The target was the Secretion system C-terminal sorting domain-containing protein of Flavobacterium aurantiibacter, or possibly one domain of it: MRFQAENLSTTEVFSNESVLVKKSENLLKVQSELHEITTVEIFDIQGRLIDKKRGLNAREVTFSLSNITQVLLVKVTSNTGATATKKMIW

The starting binder was a nanobody (VHH) of 118 residues: QVKLEESGGGLVQAGGSLRLSCAASGSTSRIDSMGWFRQAPGKEREFVADIIVRIGRTYYADSVKGRFTIYRDNYKNTVYLQMNSLKPEDTAVYYCNADIYSYNDMYWGQGTQVTVSS

Structure prediction before any mutation:
């Protein structure tokens, strides 16, 4: 799996392993190890936008979300333009 | 393509107010959000405020929260930035920006100067 990853993951240095998404009460926290975050978009499983923040320059971004249990897709964009998408149960 | 036209900048004393306008024209149906950035001389451009068109959610840079309000006129494809309690630190060129859904692309206005004198 990893023996060819360098060519496939050049634009994916900003990956699931470098981005952490966690829940604390009604707060969704997004943290980045490698690069500053410029945009975070949060979608439900139907692809509907729940919330978004752009114009960021931060290693940590926080959202206050309602307590509706659902699967979220969290798309995180770095200052290099690379993206990572995390799936989580809210 | 989208064109953005800012207006409403000017000179104002500290504590004063200004309202900026940004009118969008062209292929506006794919605009996901519209917002404001600013750049002071010798500094990097920084985020000010944004509004998500479909859901009306707004958010602000910490430095302007409580003083600035962004809102949209749905009938005119126009976004406004009401700036109250202005400080000399708010002096900058203010740029309107439209983020385009599905293309990871954005459009910038030419900017409007805001100068806050002490």
């Amino acid at each position: 799996m990893r023996f060819q990853a360098e060519n496939l993951s050049t634009t994916e240095v900003f990956s699931n392993e470098s981005v952490l998404v966690k829940k604390s009460e009604n707060l969704l926290k997004v943290q980045s190890e490698l690069h500053e975050i410029t945009t975070v978009e949060i979608f439900d499983i139907q692809g509907r936008l729940i919330d978004k923040k752009r114009g960021l320059n931060a290693r940590e971004v926080t959202f206050s979300l309602s307590n509706i249990t659902q699967v979220l897709l969290v798309k995180v964009t770095s200052n290099t333009g690379a993206t990572a998408t995390k799936k989580m149960i809210w | 393509q989208v064109k953005l036209e800012e207006s409403g900048g000017g000179l104002v004393q500290a504590g004063g107010s200004l309202r900026l306008s940004c009118a969008a024209s062209g292929s506006t149906s794919r605009i996901d959000s519209m917002g404001w950035f600013r750049q002071a001389p010798g500094k990097e451009r920084e985020f000010v405020a944004d509004i998500i068109v479909r859901i009306g959610r707004t958010y602000y840079a910490d430095s302007v929260k409580g003083r600035f309000t962004i809102y949209r006129d749905n009938y005119k494809n126009t976004v406004y930035l009401q700036m109250n309690s202005l400080k000399p630190e708010d002096t900058a060129v203010y740029y309107c920006n439209a983020d385009i859904y599905s293309y990871n692309d954005m459009y910038w206005g030419q900017g409007t100067q805001v100068t806050v004198s002490s």

The site centred on target residues L49 to G55, a strand and its flanking loop positions, where an acidic D51 preceded the basic run K52, K53 and R54. The binder met these charges with their opposites. Its D32 (CDR1) and D99 (CDR3) formed salt bridges with target K52, while in CDR2 its D50 paired with target R54 and its R57 with target D51. Binder Y59 lay against target K53 and R54, and the framework residues F37 and F47 covered target G55.

Numbering runs sequentially along each chain and follows no antibody scheme; note that both chains had an R54. All structures and binding effects described here were computed, and none was measured in an experiment. Each step altered the working design, meaning the best one found up to that point.

Step 1 made the CDR2 mutation D50->T, and predicted affinity fell sharply. The aspartate had rested against target R54 and formed a salt bridge with it. Threonine is similar in size but uncharged, and the variant could not be placed reliably on the target, suggesting that the ion pair helped anchor the binder. D50 stayed.

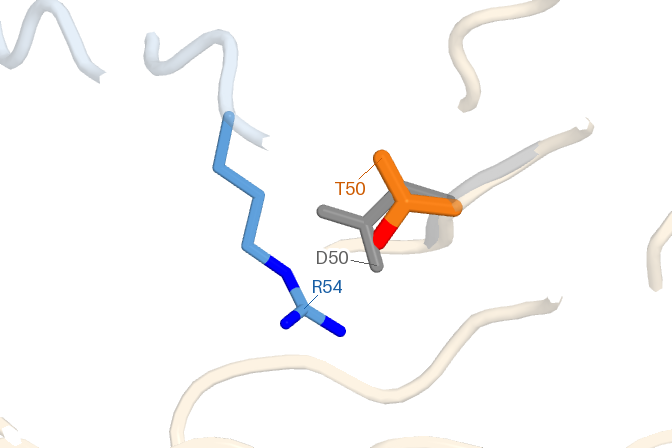
D50->T beside target R54, with the variant overlaid on the earlier pose, the old side chain in gray, the new one in orange and the target in blue. Only one of the repeated predictions is pictured each time, with dashes for its possible hydrogen bonds; only those that persist from model to model count as bonds in the text.

In step 2, Y59->E in CDR2 was predicted to destabilize the complex severely. Besides lying along target K53 and R54, the tyrosine had hydrogen-bonded to the latter's backbone. Glutamate might seem suited to such basic neighbours, but no dependable binding mode emerged. Charge was probably a poor substitute for a broad ring against their long side chains.

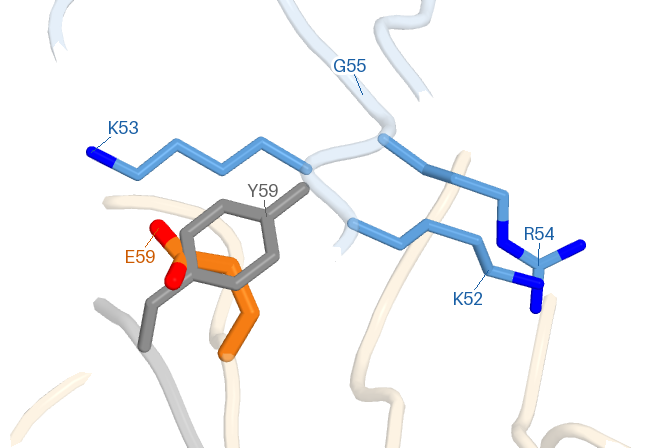
Y59->E with target K52, K53, R54 and G55.

Step 3 combined G35->L, D50->Y and D99->I, with a steep fall in predicted affinity. The salt bridges from binder D50 to target R54 and from binder D99 to target K52 could no longer form, and leucine added bulk where glycine had only grazed target R54. The variant's placement was uncertain, and the effects could not be separated.

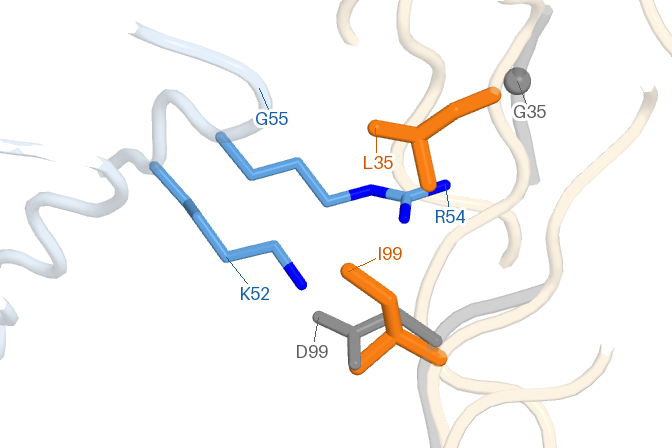
D99->I and G35->L overlaid on the earlier pose, near target K52, R54 and G55.

With D50->E, Y59->H and D99->W in step 4, predicted affinity again fell far. Glutamate kept the charge facing target R54 but lengthened its reach, histidine offered target K53 a smaller ring, and tryptophan removed a charged partner of target K52. Any of these could have contributed, and there was no trustworthy pose to decide among them.

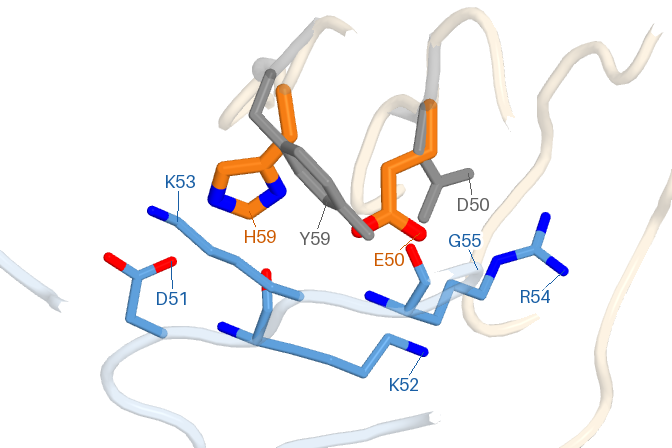
Y59->H and D50->E superimposed on the earlier pose, with target D51 through G55.

Step 5, R54->F in the binder's CDR2, left predicted affinity essentially unchanged. The arginine had hydrogen-bonded to the backbone of target L49, whereas phenylalanine found no lasting partner. That bond therefore seemed dispensable here, but with nothing gained, the working design kept its arginine.

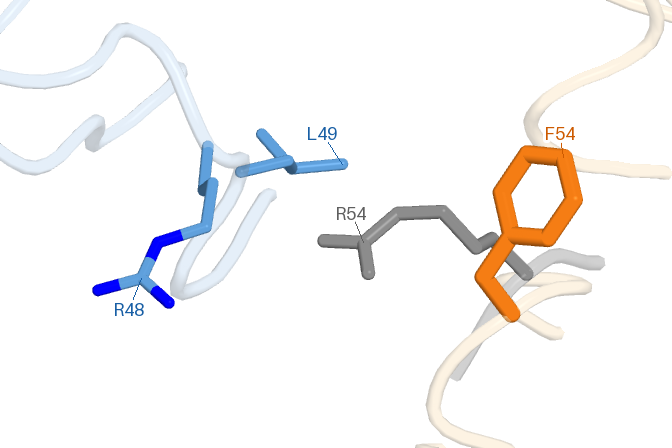
Binder R54->F near target R48 and L49.

Y59->N, in step 6, was predicted to destabilize the complex strongly. Asparagine can form hydrogen bonds, but it lacks the flat surface that tyrosine had laid against target K53 and R54, and the variant had no well-defined pose. Taken with the glutamate result, this pointed to a need for the ring itself.

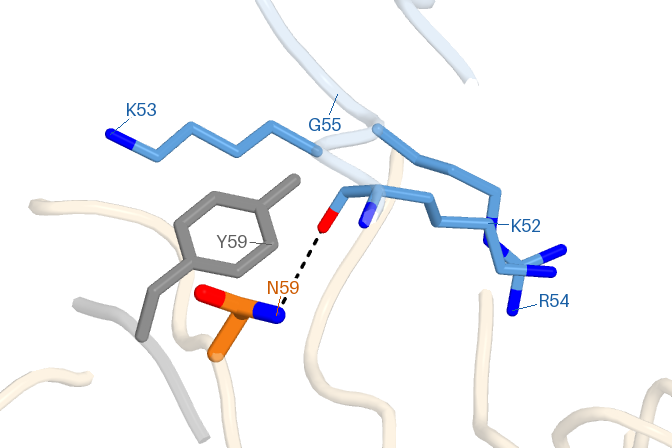
Y59->N alongside target K52 through G55.

Step 7 introduced D50->A, and predicted affinity fell heavily. Alanine could not replace the salt bridge to target R54, and the binder's position again became uncertain. Because a minimal side chain fared as poorly as threonine, the missing carboxylate was a likelier cause than crowding.

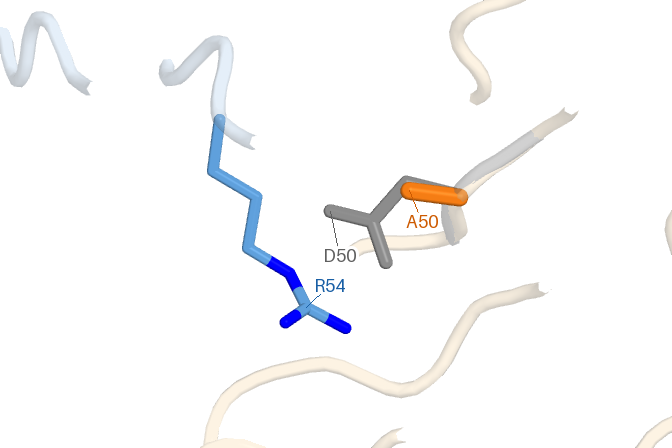
D50->A mapped onto the earlier pose, next to target R54.

In step 8, D32->T made no appreciable difference to predicted affinity and was not kept. The salt bridge to target K52 became a hydrogen bond to the same lysine. Thus the substitution that had been so costly at position 50 was tolerated here, perhaps because binder D99 still supplied that lysine with a countercharge.

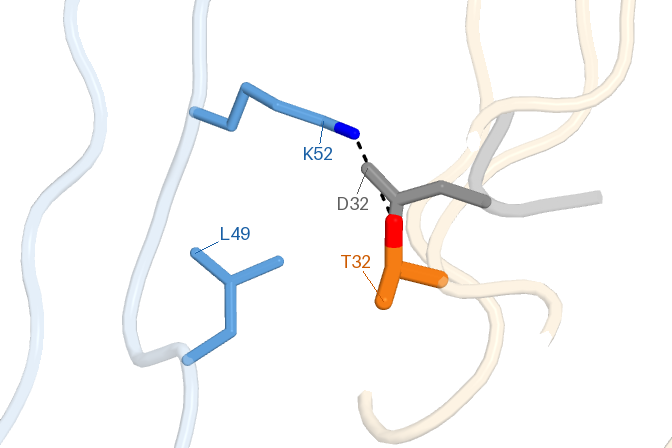
D32->T with target L49 and K52.

Step 9 joined D32->T to R57->P and Y59->G, a set predicted to destabilize the complex greatly. Proline removed the charge that had paired with target D51, glycine removed the ring beside target K53 and R54, and no reliable pose remained. Since D32->T had been tolerated alone, suspicion fell on the CDR2 mutations.

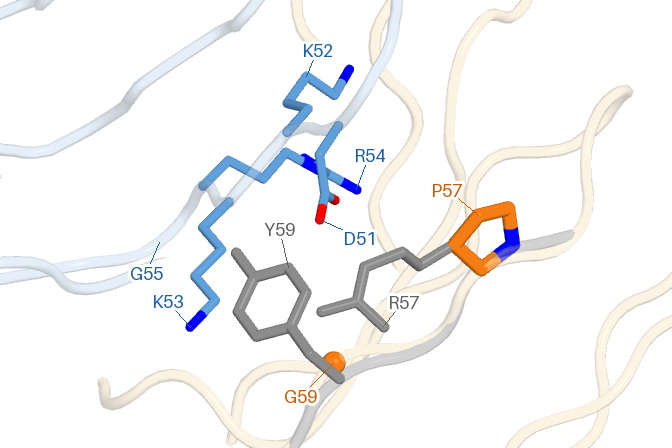
Y59->G and R57->P overlaid on the earlier pose, facing target D51 through G55.

Step 10 made M34->V in CDR1, and predicted affinity rose. Methionine and valine both merely brushed target R54, while binder F37 lost its contact with target G55, so the contacts did not explain the gain. Position 34 usually points into a nanobody's core, making an indirect effect on the loop possible. V34 entered the working design.

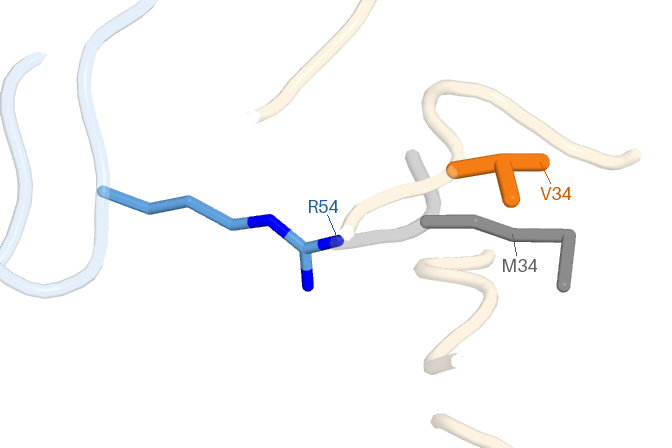
M34->V near target R54.

Together, S33->N, I52->V and D99->S in step 11 were predicted to destabilize the complex, and the set was dropped. Binder residue 33 exchanged a hydrogen bond to target K52 for packing against target K52 and R54. Valine scarcely reached target D51 and K52, where isoleucine had rested, and S99 offered target K52 a hydrogen bond in place of a salt bridge. New contacts elsewhere, including binder R57 with the backbone of target S64, did not compensate. The lost charge was a plausible cause, though it was not isolated.

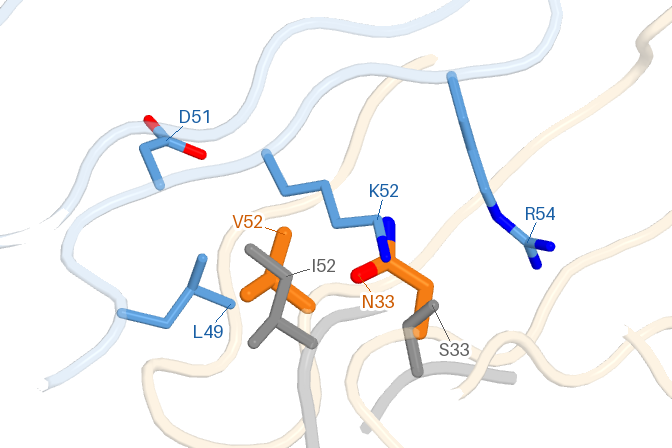
I52->V and S33->N with target L49, D51, K52 and R54.

Step 12 took I52->V alone, which was predicted to stabilize the complex. The shorter CDR2 side chain kept its contact with target K52 and released target D51. Nearby, binder I55 settled against target D51, and binder F37 returned to target G55. Binder R54 exchanged its backbone hydrogen bond to target L49 for packing and moved away from the like charge of target R48. A smaller residue may have let its neighbours fit better. V52 joined V34 in the working design.

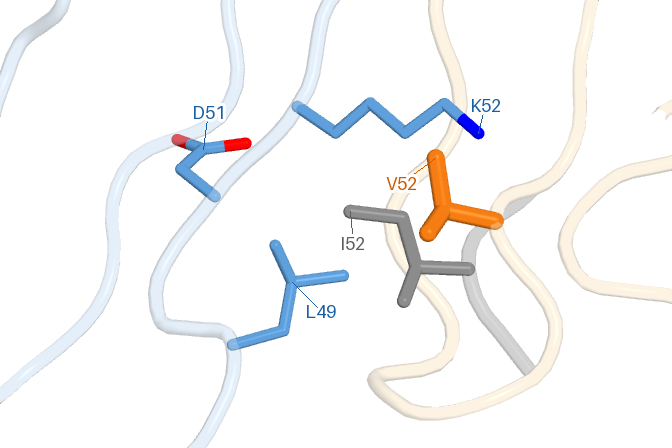
I52->V beside target L49, D51 and K52.

After G35->D, R54->I and R57->L in step 13, predicted affinity fell steeply. The binder's R54 had leaned on target L49, and its R57 had paired with target D51. Losing that ion pair, or forcing an aspartate into the space of a glycine near target R54, could have been responsible, but the variant's pose was too uncertain to tell.

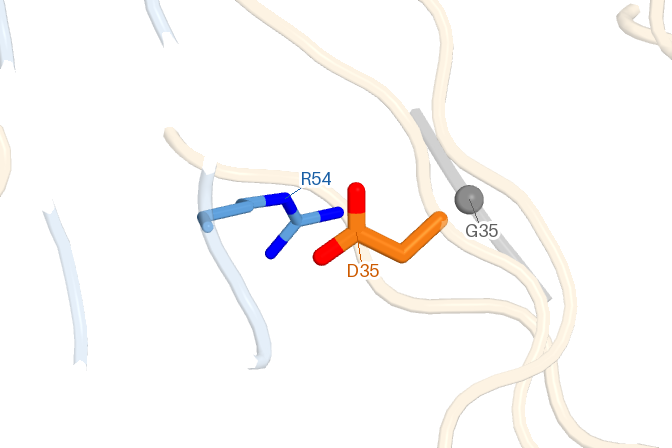
G35->D superimposed on the earlier pose, with target R54.

Step 14, D99->N, was predicted to destabilize the complex markedly. Aspartate had formed a salt bridge with target K52 and touched target R54. Asparagine held no consistent contact, the binder shifted, and its Y59 lost a hydrogen bond to target D51. As the two side chains have nearly the same shape, this design appeared to depend on the charge.

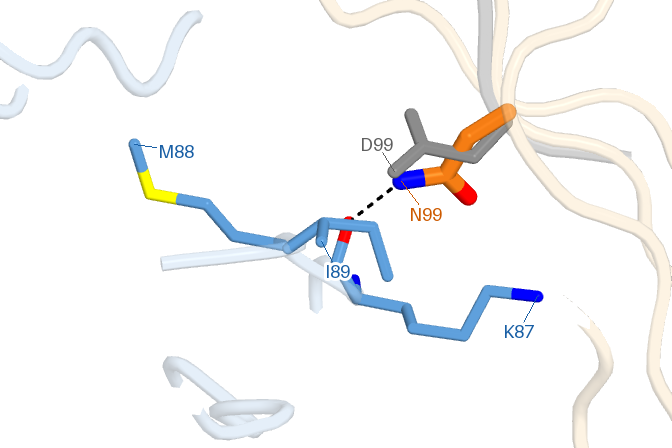
D99->N with the old binder overlaid on the new pose, near target K87, M88 and I89.

Step 15 brought V34->Y, Y59->D and D99->E, and predicted affinity fell a long way. In a shifted pose, binder Y34 made no persistent contact, and D59 bonded to the backbone of target R54 without the tyrosine's packing on target K53. Binder E99 still paired with target K52 but also lay near the like-charged target E41. Preserving that salt bridge was evidently not enough in this combination.

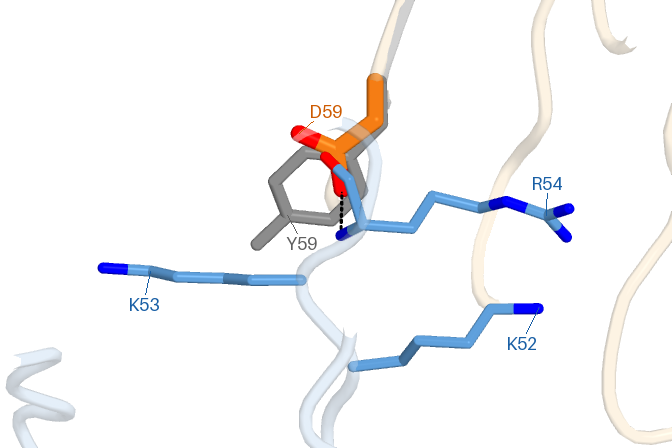
Y59->D by target K52, K53 and R54, with the old binder placed on the new pose.

In step 16, the CDR1 mutation S33->D was predicted to destabilize the complex and was set aside. The local contacts looked attractive, since a hydrogen bond to target R54 gave way to salt bridges with target K52 and R54. However, binder D99 lost its packing on target R54, and binder Y59 moved its hydrogen bond from target D51 to the backbone of target R54. Possibly another carboxylate among binder D32, D50 and D99 concentrated too much negative charge.

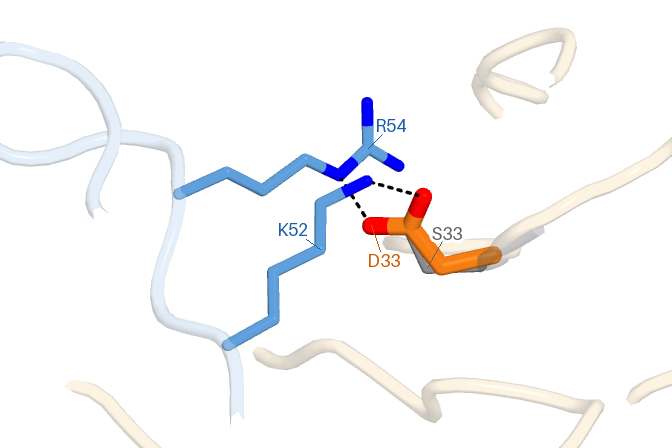
S33->D with target K52 and R54.

With M106->E in step 17, predicted affinity stayed about level. Neither side chain at this CDR3 position engaged the target consistently. Binder D99 gained a salt bridge to target R54 without evident benefit, and methionine was retained.

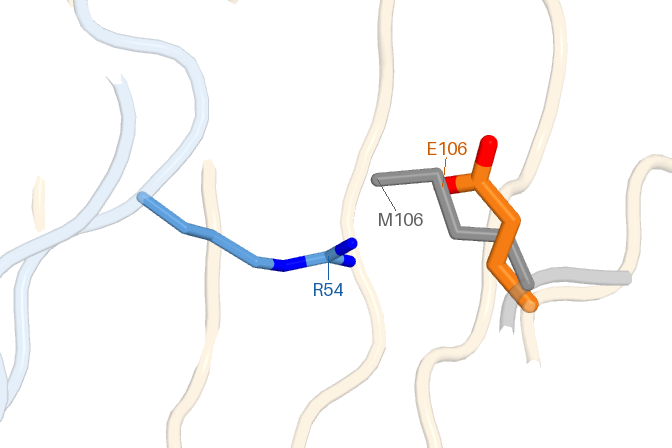
M106->E shown with target R54.

Step 18 combined S33->D, I55->T and D99->N, and predicted affinity rose greatly. In a shifted pose, binder D33 replaced the serine's hydrogen bond with salt bridges to target K52 and R54 and also rested on target L49. N99 only skimmed the basic pair that D99 had engaged. Binder T55 gave up isoleucine's contacts with target L49 and D51 to lie against target I50 and hydrogen-bond to its backbone. Binder F37 and F47 closed onto target R54, while binder D32 left both target K52 and the like-charged E41.

S33->D and D99->N had each lowered predicted affinity alone. Together they may have relocated a needed charge without adding a surplus, although I55->T was never tested separately and could have shared the credit. All three were kept.

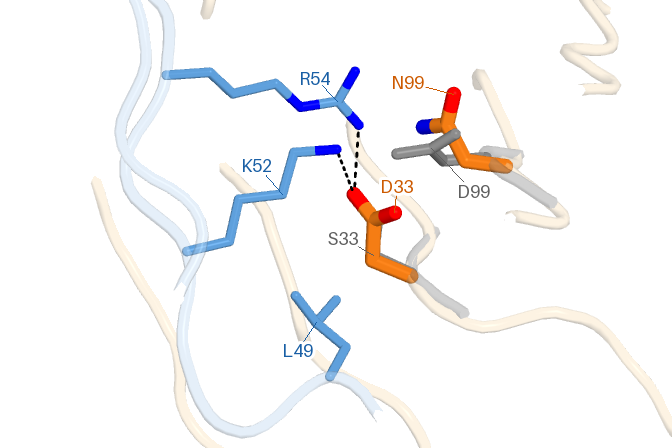
S33->D and D99->N near target L49, K52 and R54, with the old binder overlaid on the new pose.

The best design overall carried S33->D, M34->V, I52->V, I55->T and D99->N, and had a confidently modelled interface and a predicted affinity far above that of the start: QVKLEESGGGLVQAGGSLRLSCAASGSTSRIDDVGWFRQAPGKEREFVADIVVRTGRTYYADSVKGRFTIYRDNYKNTVYLQMNSLKPEDTAVYYCNANIYSYNDMYWGQGTQVTVSS

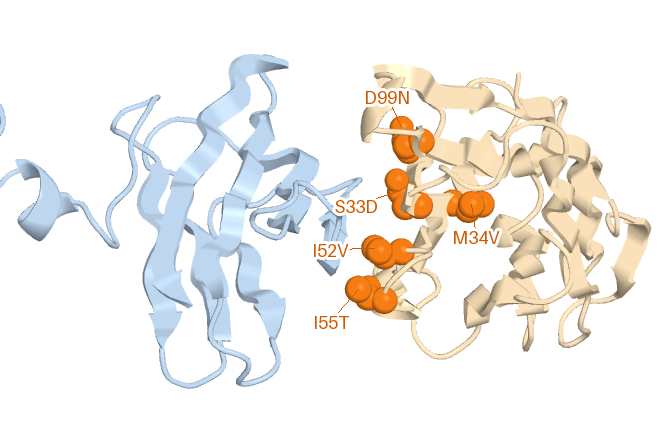
The whole final complex, with the target in pale blue, the binder in pale orange and side chains that differ from the start as orange spheres.

The predictions favored precisely placed carboxylates against target K52 and R54, supplied in the best design by binder D33 and D50. Aromatic binder residues surrounded them: F37 and F47 on target R54, Y59 on target K53 and L56, and Y101 on target E41, F43 and L49. Binder arginines answered the target's acids, R57 pairing with D51 and R54 with D44, although the binder's R54 had been replaceable in the starting design. Compact valines were preferred at binder positions 34 and 52, and a threonine at 55 suited the target backbone in the final pose.

The predictions disfavored neutralizing binder D50, replacing the Y59 ring with a smaller polar side chain, and every combination that removed R57 or enlarged G35. Between binder positions 33 and 99 they favored a single aspartate over both or neither, and it did best at 33, in the company of T55 and N99.